Designing a minibinder against a Mut7-C RNAse domain-containing protein

The target is a Mut7-C RNAse domain-containing protein from Methanomicrobiales.

Target sequence: MKNSFLADRMLGTLAKYLRFLDYDTLSADTLEPGNTREDTVLLGIARSDGRILLTRDRELSCRGGECVFLESEDAVGQVRQLVEEGLIDPDLTLRMHRCSVCNHVLRKAKQDEIDGCSYAPKDKAGKKFAWCPVCGRLYWMGSHAANLEEKLKEISPGKGD

Starting binder sequence: QSEEIRLMIQYLRNQLKGYSLEQIEMIWEEGIMKGLMAFLMRELGFEPEKENLKAFVEEINRQ

Predicted complex (target, then binder):
Amino acid sequence: MKNSFLADRMLGTLAKYLRFLDYDTLSADTLEPGNTREDTVLLGIARSDGRILLTRDRELSCRGGECVFLESEDAVGQVRQLVEEGLIDPDLTLRMHRCSVCNHVLRKAKQDEIDGCSYAPKDKAGKKFAWCPVCGRLYWMGSHAANLEEKLKEISPGKGD
Amino acid sequence: QSEEIRLMIQYLRNQLKGYSLEQIEMIWEEGIMKGLMAFLMRELGFEPEKENLKAFVEEINRQ
Repeated sequence: MKNSFLADRMLGTLAKYLRFLDYDTLSADTLEPGNTREDTVLLGIARSDGRILLTRDRELSCRGGECVFLESEDAVGQVRQLVEEGLIDPDLTLRMHRCSVCNHVLRKAKQDEIDGCSYAPKDKAGKKFAWCPVCGRLYWMGSHAANLEEKLKEISPGKGD
Repeated sequence: QSEEIRLMIQYLRNQLKGYSLEQIEMIWEEGIMKGLMAFLMRELGFEPEKENLKAFVEEINRQ
């Protein structure tokens, strides 16, 4: 069973990448900046939901795999750390399985959903489209996604071939 | 009840804001936030079952 995550609100890009990698990742939509009370609430949310809390807050005491302090400011470096710590699979192939915005599982898009989408590519030939039935967003593997996938795969640890 | 529980309820309310009951039921079926919802349902006196989602959502929105 894959790990699930709760990402600190400062980790929005990492949360998006993890969702593209098909990890169940919620974003912490914290109420106000605050040291001890917000940290306790975030840990409580993560604990109750069976998630690993991801943070860059050094004041948060991360013990026993309950949370992870991310060293890098860069989301690609943060993904590398999660791979190195064994928290995500080193196969960094992007998937169209999970909405990058709302975290919900995607399905195959219907033709009317594709046709009604103002930001869909004009050239639709040969593309596979996915749809989030919760937030109504259309996804496909464009050049942006392919470039990110290539960048992530270059950092994948350890396998010599 | 406790300040921590109140803030967790507020977090969940914000996460569900703008979703219809049908969409919240889909979120429950997919297991997204199901542990958090089940925990808070128990804290508010609901059995953590899909059939109680409507009443639970009405209760957290009442707050």

All structures and outcomes described here are predictions from a structural model, plausible but untested by experiment.

The first trial makes L7->F, M8->I and N14->D in the binder's first helix and F39->Y in its third. It scores below the starting design, which remains the current lead. F7 keeps the target's V41 but trades R37 for N35, while I8 holds the target's I45 and loses G44. D14 only grazes target T30, and Y39 rests on target S48 as the phenylalanine does. The first helix may fit less well, though no one change can be blamed.

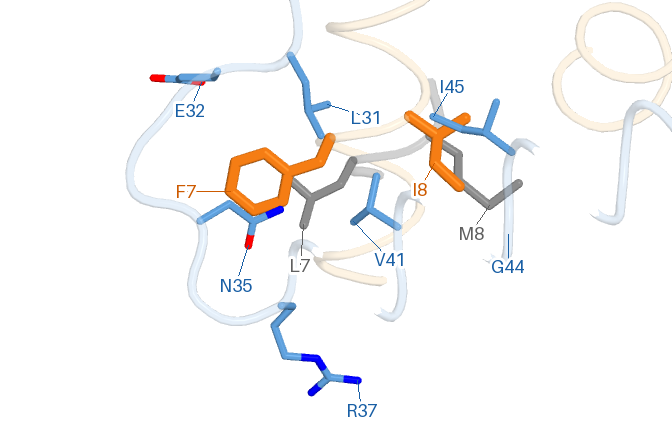
L7->F and M8->I near target N35, R37, V41, G44 and I45, with old side chains gray, new ones orange and target residues blue. Throughout, dashed lines are the polar contacts of just the one model drawn; the text follows the consensus of the predictions, so the two can differ.

Trial 2, Y19->L in the loop after the first helix, scores above the starting design and becomes the current lead. Both side chains lie against the target's V134, but the smaller leucine may suit the valine better. The binder's Q23 also gains a hydrogen bond to the backbone of target P133.

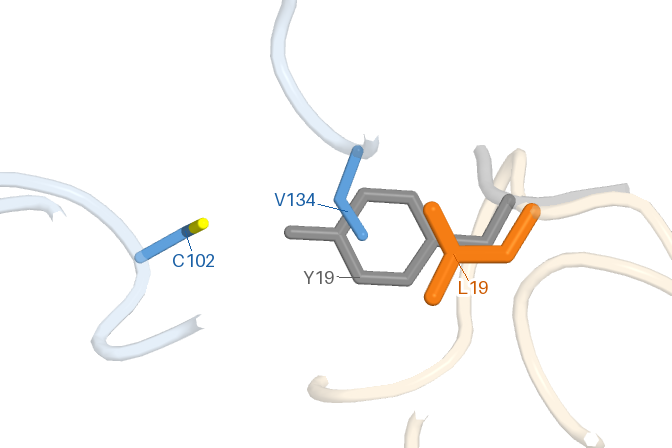
Y19->L beside target C102 and V134.

Trial 3 makes E30->Q in the second helix. This scores above the current lead and is carried forward. Glutamine keeps the glutamate's contact with target V105 and adds a hydrogen bond to its backbone. An amide can donate a hydrogen bond where a carboxylate cannot, which plausibly explains the gain.

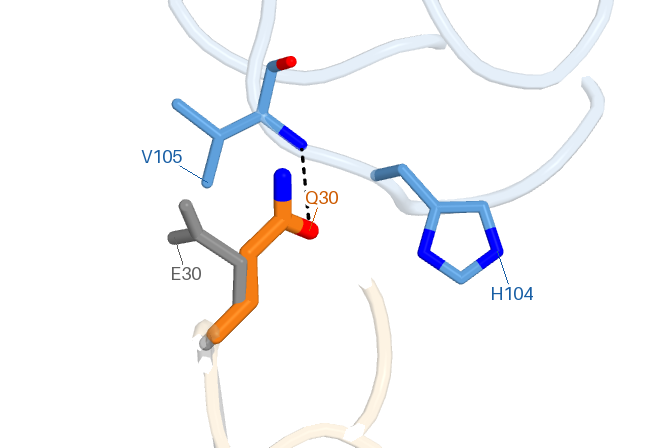
E30->Q beside target H104 and V105.

Trial 4 combines Y11->R and N14->S in the first helix with M33->Q in the loop after the second, and scores far below the current lead. In the lead, Y11 lies against target L31 and I45 and hydrogen bonds to the S27 backbone, N14 bonds to the backbone of target T30, and M33 rests on target L26. The variant cannot be placed reliably, so lost hydrophobic contact is only a possible cause.

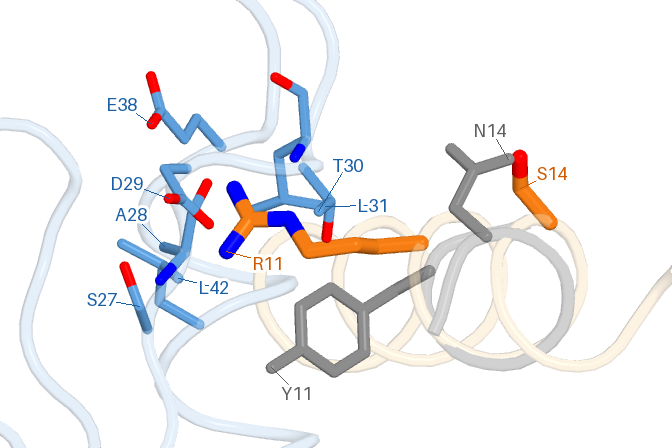
Y11->R and N14->S, overlaid on the earlier pose, near target S27, T30 and L31.

With N14->R, Q23->D and Q30->M, trial 5 scores far below the current lead. The hydrogen bonds from these positions to the target backbone at T30, V134 and V105 disappear, and the binder sits differently, with M30 now against target E38, V41 and L42. The original amides may help set its orientation.

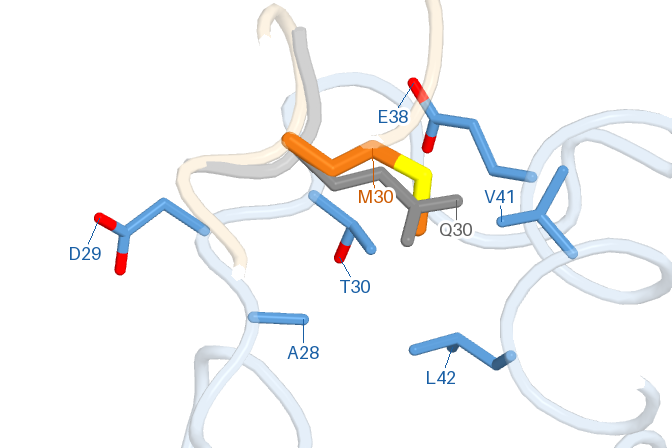
Q30->M near target D29, E38, V41 and L42, with the old binder overlaid on the new pose.

Trial 6 makes M33->A alone, and the result scores far below the current lead. Methionine reaches the target's L26, whereas the alanine variant has no dependable placement. In this version of the binder, the loop seems to rely on that hydrophobic contact.

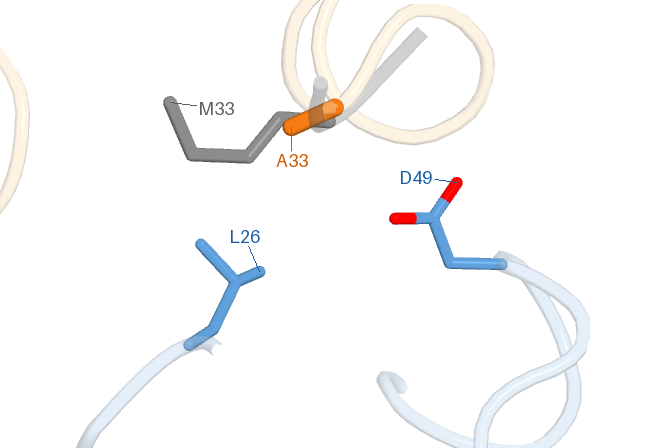
M33->A beside target L26 and D49.

Trial 7 brings together E4->D, L7->M, Y11->A and Q23->L, scoring far below the current lead. The model cannot settle on a binding position. In the lead, E4 meets target T40, L7 meets target R37 and V41, and Q23 bonds to the backbone of target V134. Removing the ring and hydroxyl of binder Y11 looks costly, but its effect is not isolated.

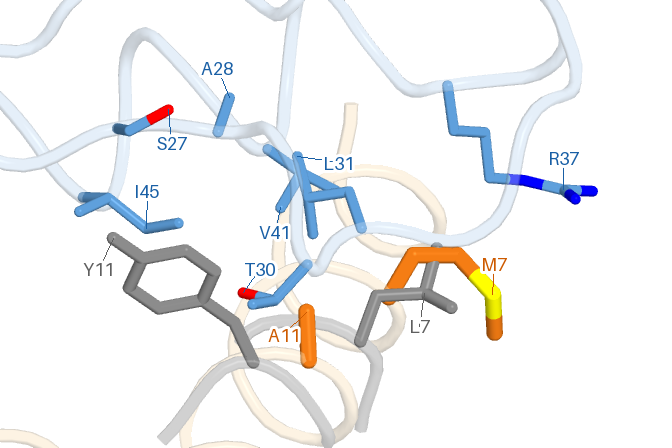
Y11->A and L7->M, overlaid on the earlier pose, near target S27, L31, R37, V41 and I45.

In trial 8, E3->Q, M33->P and F39->Y give a design that scores far below the current lead. The original residues touch target R37, L26 and S48 respectively, and the new arrangement is too uncertain to read. Proline lacks methionine's reach and restricts the backbone, either of which could upset the loop.

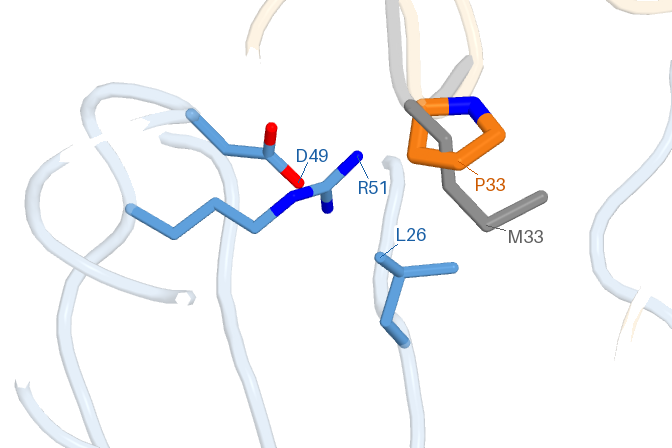
M33->P beside target L26, D49 and R51.

Trial 9 alters that loop and the third helix with M33->K, K34->P, L36->W and F39->L. It scores far below the current lead, with no trustworthy pose. A charge beside target L26 could be unfavorable, as could a bulky tryptophan where binder L36 fits against target I45 and D49.

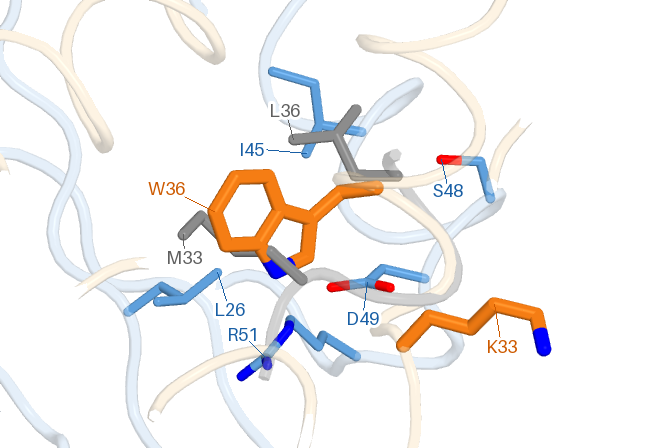
L36->W and M33->K near target L26, I45, S48 and D49.

The changes in trial 10 are E3->A, Q30->K and K34->L, and together they score far below the current lead. They replace the residue touching target R37, the amide bonded to target V105, and a lysine that brushes target D49. Losing the amide may matter, but the variant's placement is too doubtful to tell.

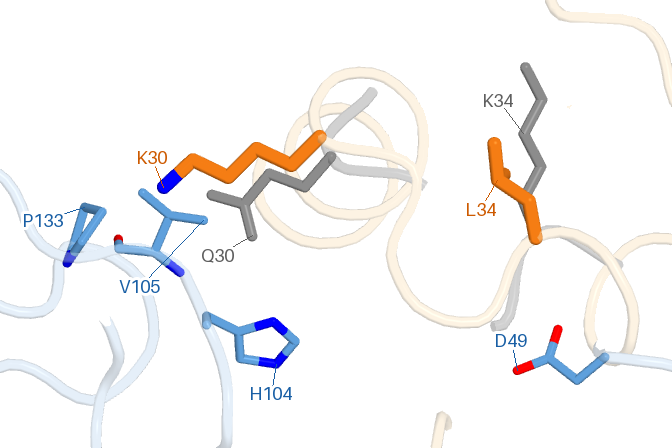
Q30->K and K34->L, overlaid on the earlier pose, near target D49, H104 and V105.

Trial 11 makes Q30->E, M33->K and K34->V, which scores far below the current lead. No reliable complex emerges. Glutamate undoes the earlier gain at target V105, and lysine brings a charge toward the hydrophobic target L26, so both may contribute.

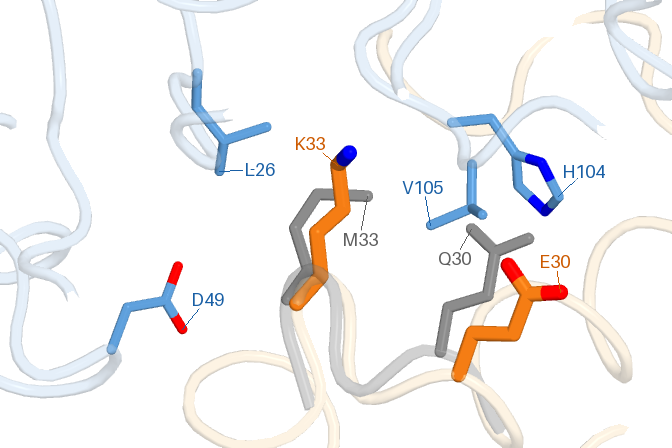
M33->K and Q30->E near target L26, D49, H104 and V105.

Trial 12 pairs Q10->K in the first helix with Q23->L, M26->E and I27->R in the second. The design scores above the current lead, and all four changes are kept. L23 exchanges a hydrogen bond to the target backbone for hydrophobic contact with P133 and V134. Position 26 moves from target P133 to a hydrogen bond with H104. R27 lies against target H104, as the isoleucine does, and adds hydrogen bonds to it and to the C102 backbone. K10 gives up a hydrogen bond to target E32, so the richer contacts of the second helix probably account for the gain as a group.

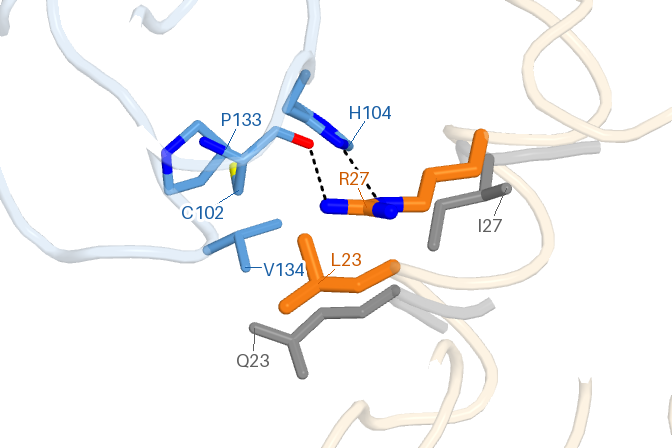
Q23->L and I27->R beside target C102, H104, P133 and V134.

Trial 13 makes I24->V in the second helix, M33->A in the loop and A55->E in the fourth helix, and scores below the current lead. Positions 24 and 55 have no lasting contact with the target before or after. A33 only skims target L26, D49 and R51, while binder E26 and L36 lose their close fit against target H104 and D49 respectively. Nothing appears to make up for the missing methionine.

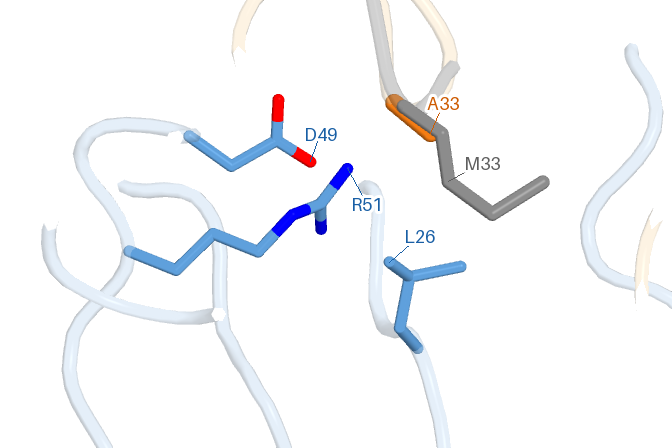
M33->A near target L26, D49 and R51.

Trial 14 repeats I24->V and M33->A, now with A38->K in the third helix. It scores above the current lead and takes its place. The contact with target L26 goes, and E26 again fits less closely against target H104, but the backbones of binder A33 and K34 now hydrogen bond to target D49, joining G35 and L36. The start of a helix offers free backbone NH groups that suit an aspartate, and these bonds may stand in for the methionine. Comparison with trial 13 points to having K38, lacking E55, or both. Neither holds a target contact, so how they act is unclear.

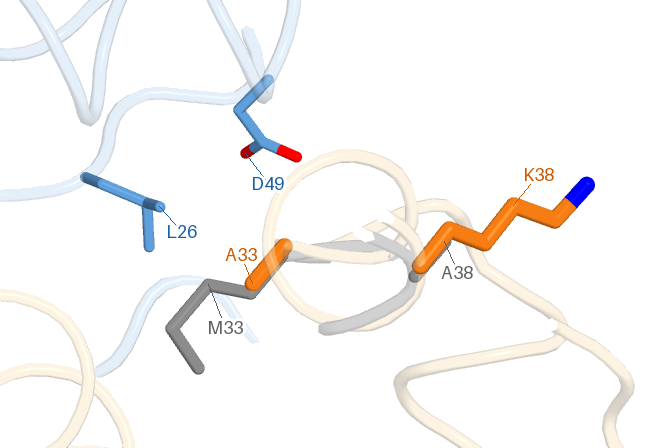
M33->A and A38->K with target L26 and D49.

Trial 15, G35->N near the start of the third helix, scores about level with the current lead and is not kept. Asparagine retains the backbone hydrogen bond to target D49 and also rests against that residue, but binder K34 loses its own bond there. The two effects may cancel.

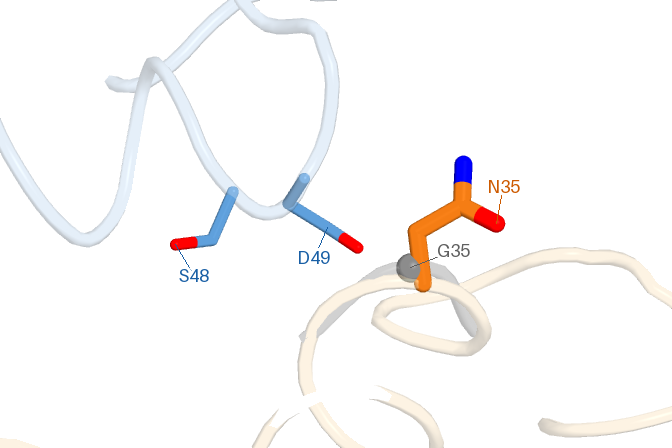
G35->N beside target S48 and D49.

Next door, K34->A in trial 16 scores far below the current lead. K34 hydrogen bonds to target D49 through its backbone, while A34 has no persistent target contact. Alanine has the same backbone, so the contacts alone do not explain the drop. The positive charge may favor an approach to the aspartate.

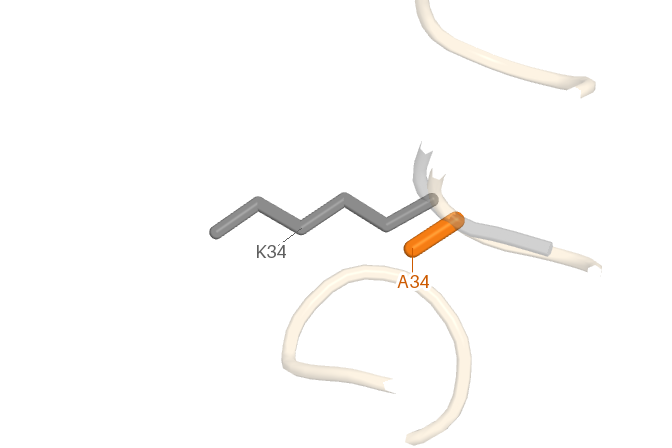
K34->A, with the old binder overlaid on the new pose.

Trial 17 changes only L36->F, and the variant scores far below the current lead. Leucine sits against target D49 and bonds to it through the backbone, whereas with phenylalanine the binder's position becomes uncertain. The site probably has little room for an aromatic ring, which would also fit the tryptophan in trial 9.

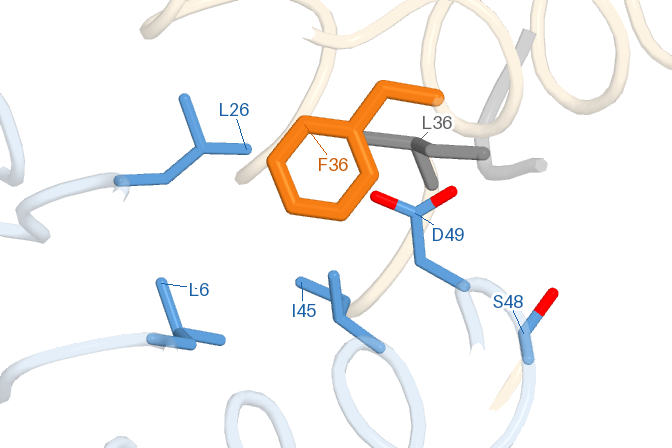
L36->F among target L6, L26, I45, S48 and D49.

Near the binder's N-terminus, E3->D in trial 18 scores about the same as the current lead, which stays. The shorter side chain loses a glancing contact with target R37 that apparently contributes little.

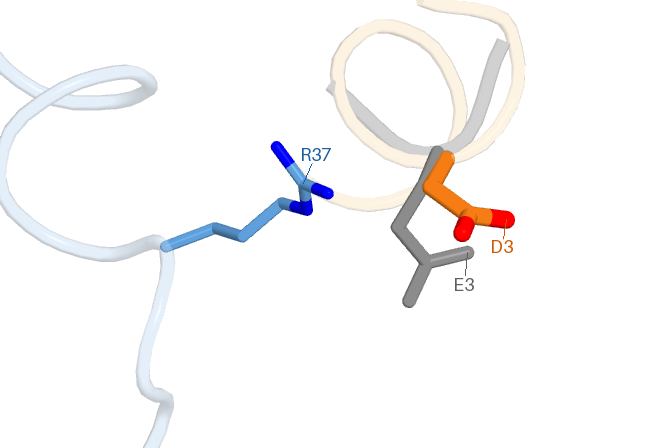
E3->D beside target R37.

Trial 19 makes K34->R and scores on a par with the current lead, so lysine is retained. Arginine preserves the positive charge and the backbone hydrogen bond to target D49, consistent with a preference for a long, basic side chain here. Elsewhere, binder E4 gains contact with target V41, and target I45 passes from binder M8 to L36.

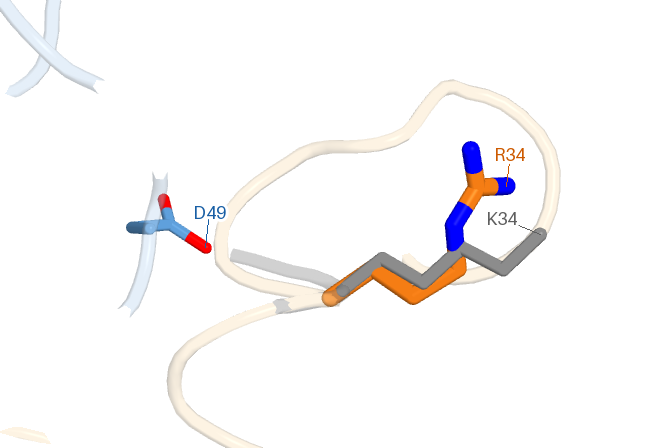
K34->R beside target D49.

The best design overall is that of trial 14, which scores far above the start and has a confidently predicted interface. It carries Q10->K, Y19->L, Q23->L, I24->V, M26->E, I27->R, E30->Q, M33->A and A38->K.

Final binder sequence: QSEEIRLMIKYLRNQLKGLSLELVEERWEQGIAKGLMKFLMRELGFEPEKENLKAFVEEINRQ

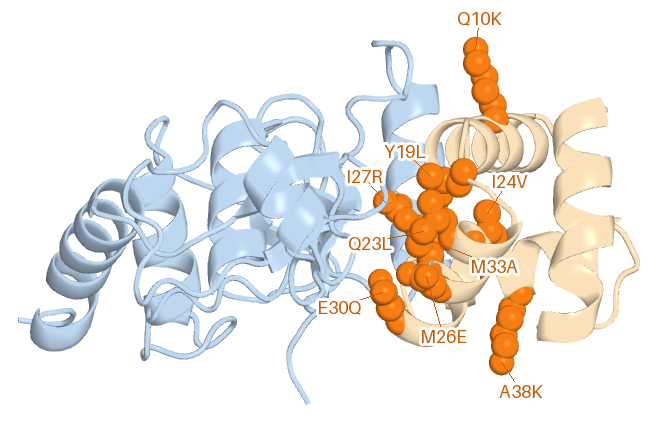
The whole final complex, with the target pale blue, the binder pale orange and side chains that differ from the start as orange spheres.

The predictions favor a binder that engages three parts of this target. Along the target helix bearing R37, V41, G44 and I45, they keep hydrophobic residues at binder positions 7 and 8, and a tyrosine at 11 that also bonds to the target's S27 backbone. These positions change only in groups, so their individual needs are less certain.

Around target H104, V105, P133 and V134, the predictions favor leucine at binder position 19 and glutamine at 30, each supported by a single change. Leucine at 23 and the hydrogen-bonding E26 and R27 are supported as part of a set.

At target D49, they favor hydrogen bonds from the binder backbone at positions 33 to 36, with lysine or arginine at 34 and leucine at 36, while binder F39 covers target S48. Position 35 accepts glycine or asparagine. The changes predicted to be harmful, and so best avoided, are an aromatic ring at 36, alanine at 34, glutamate at 30, and removing methionine from 33 unless the loop gains another hold on the target.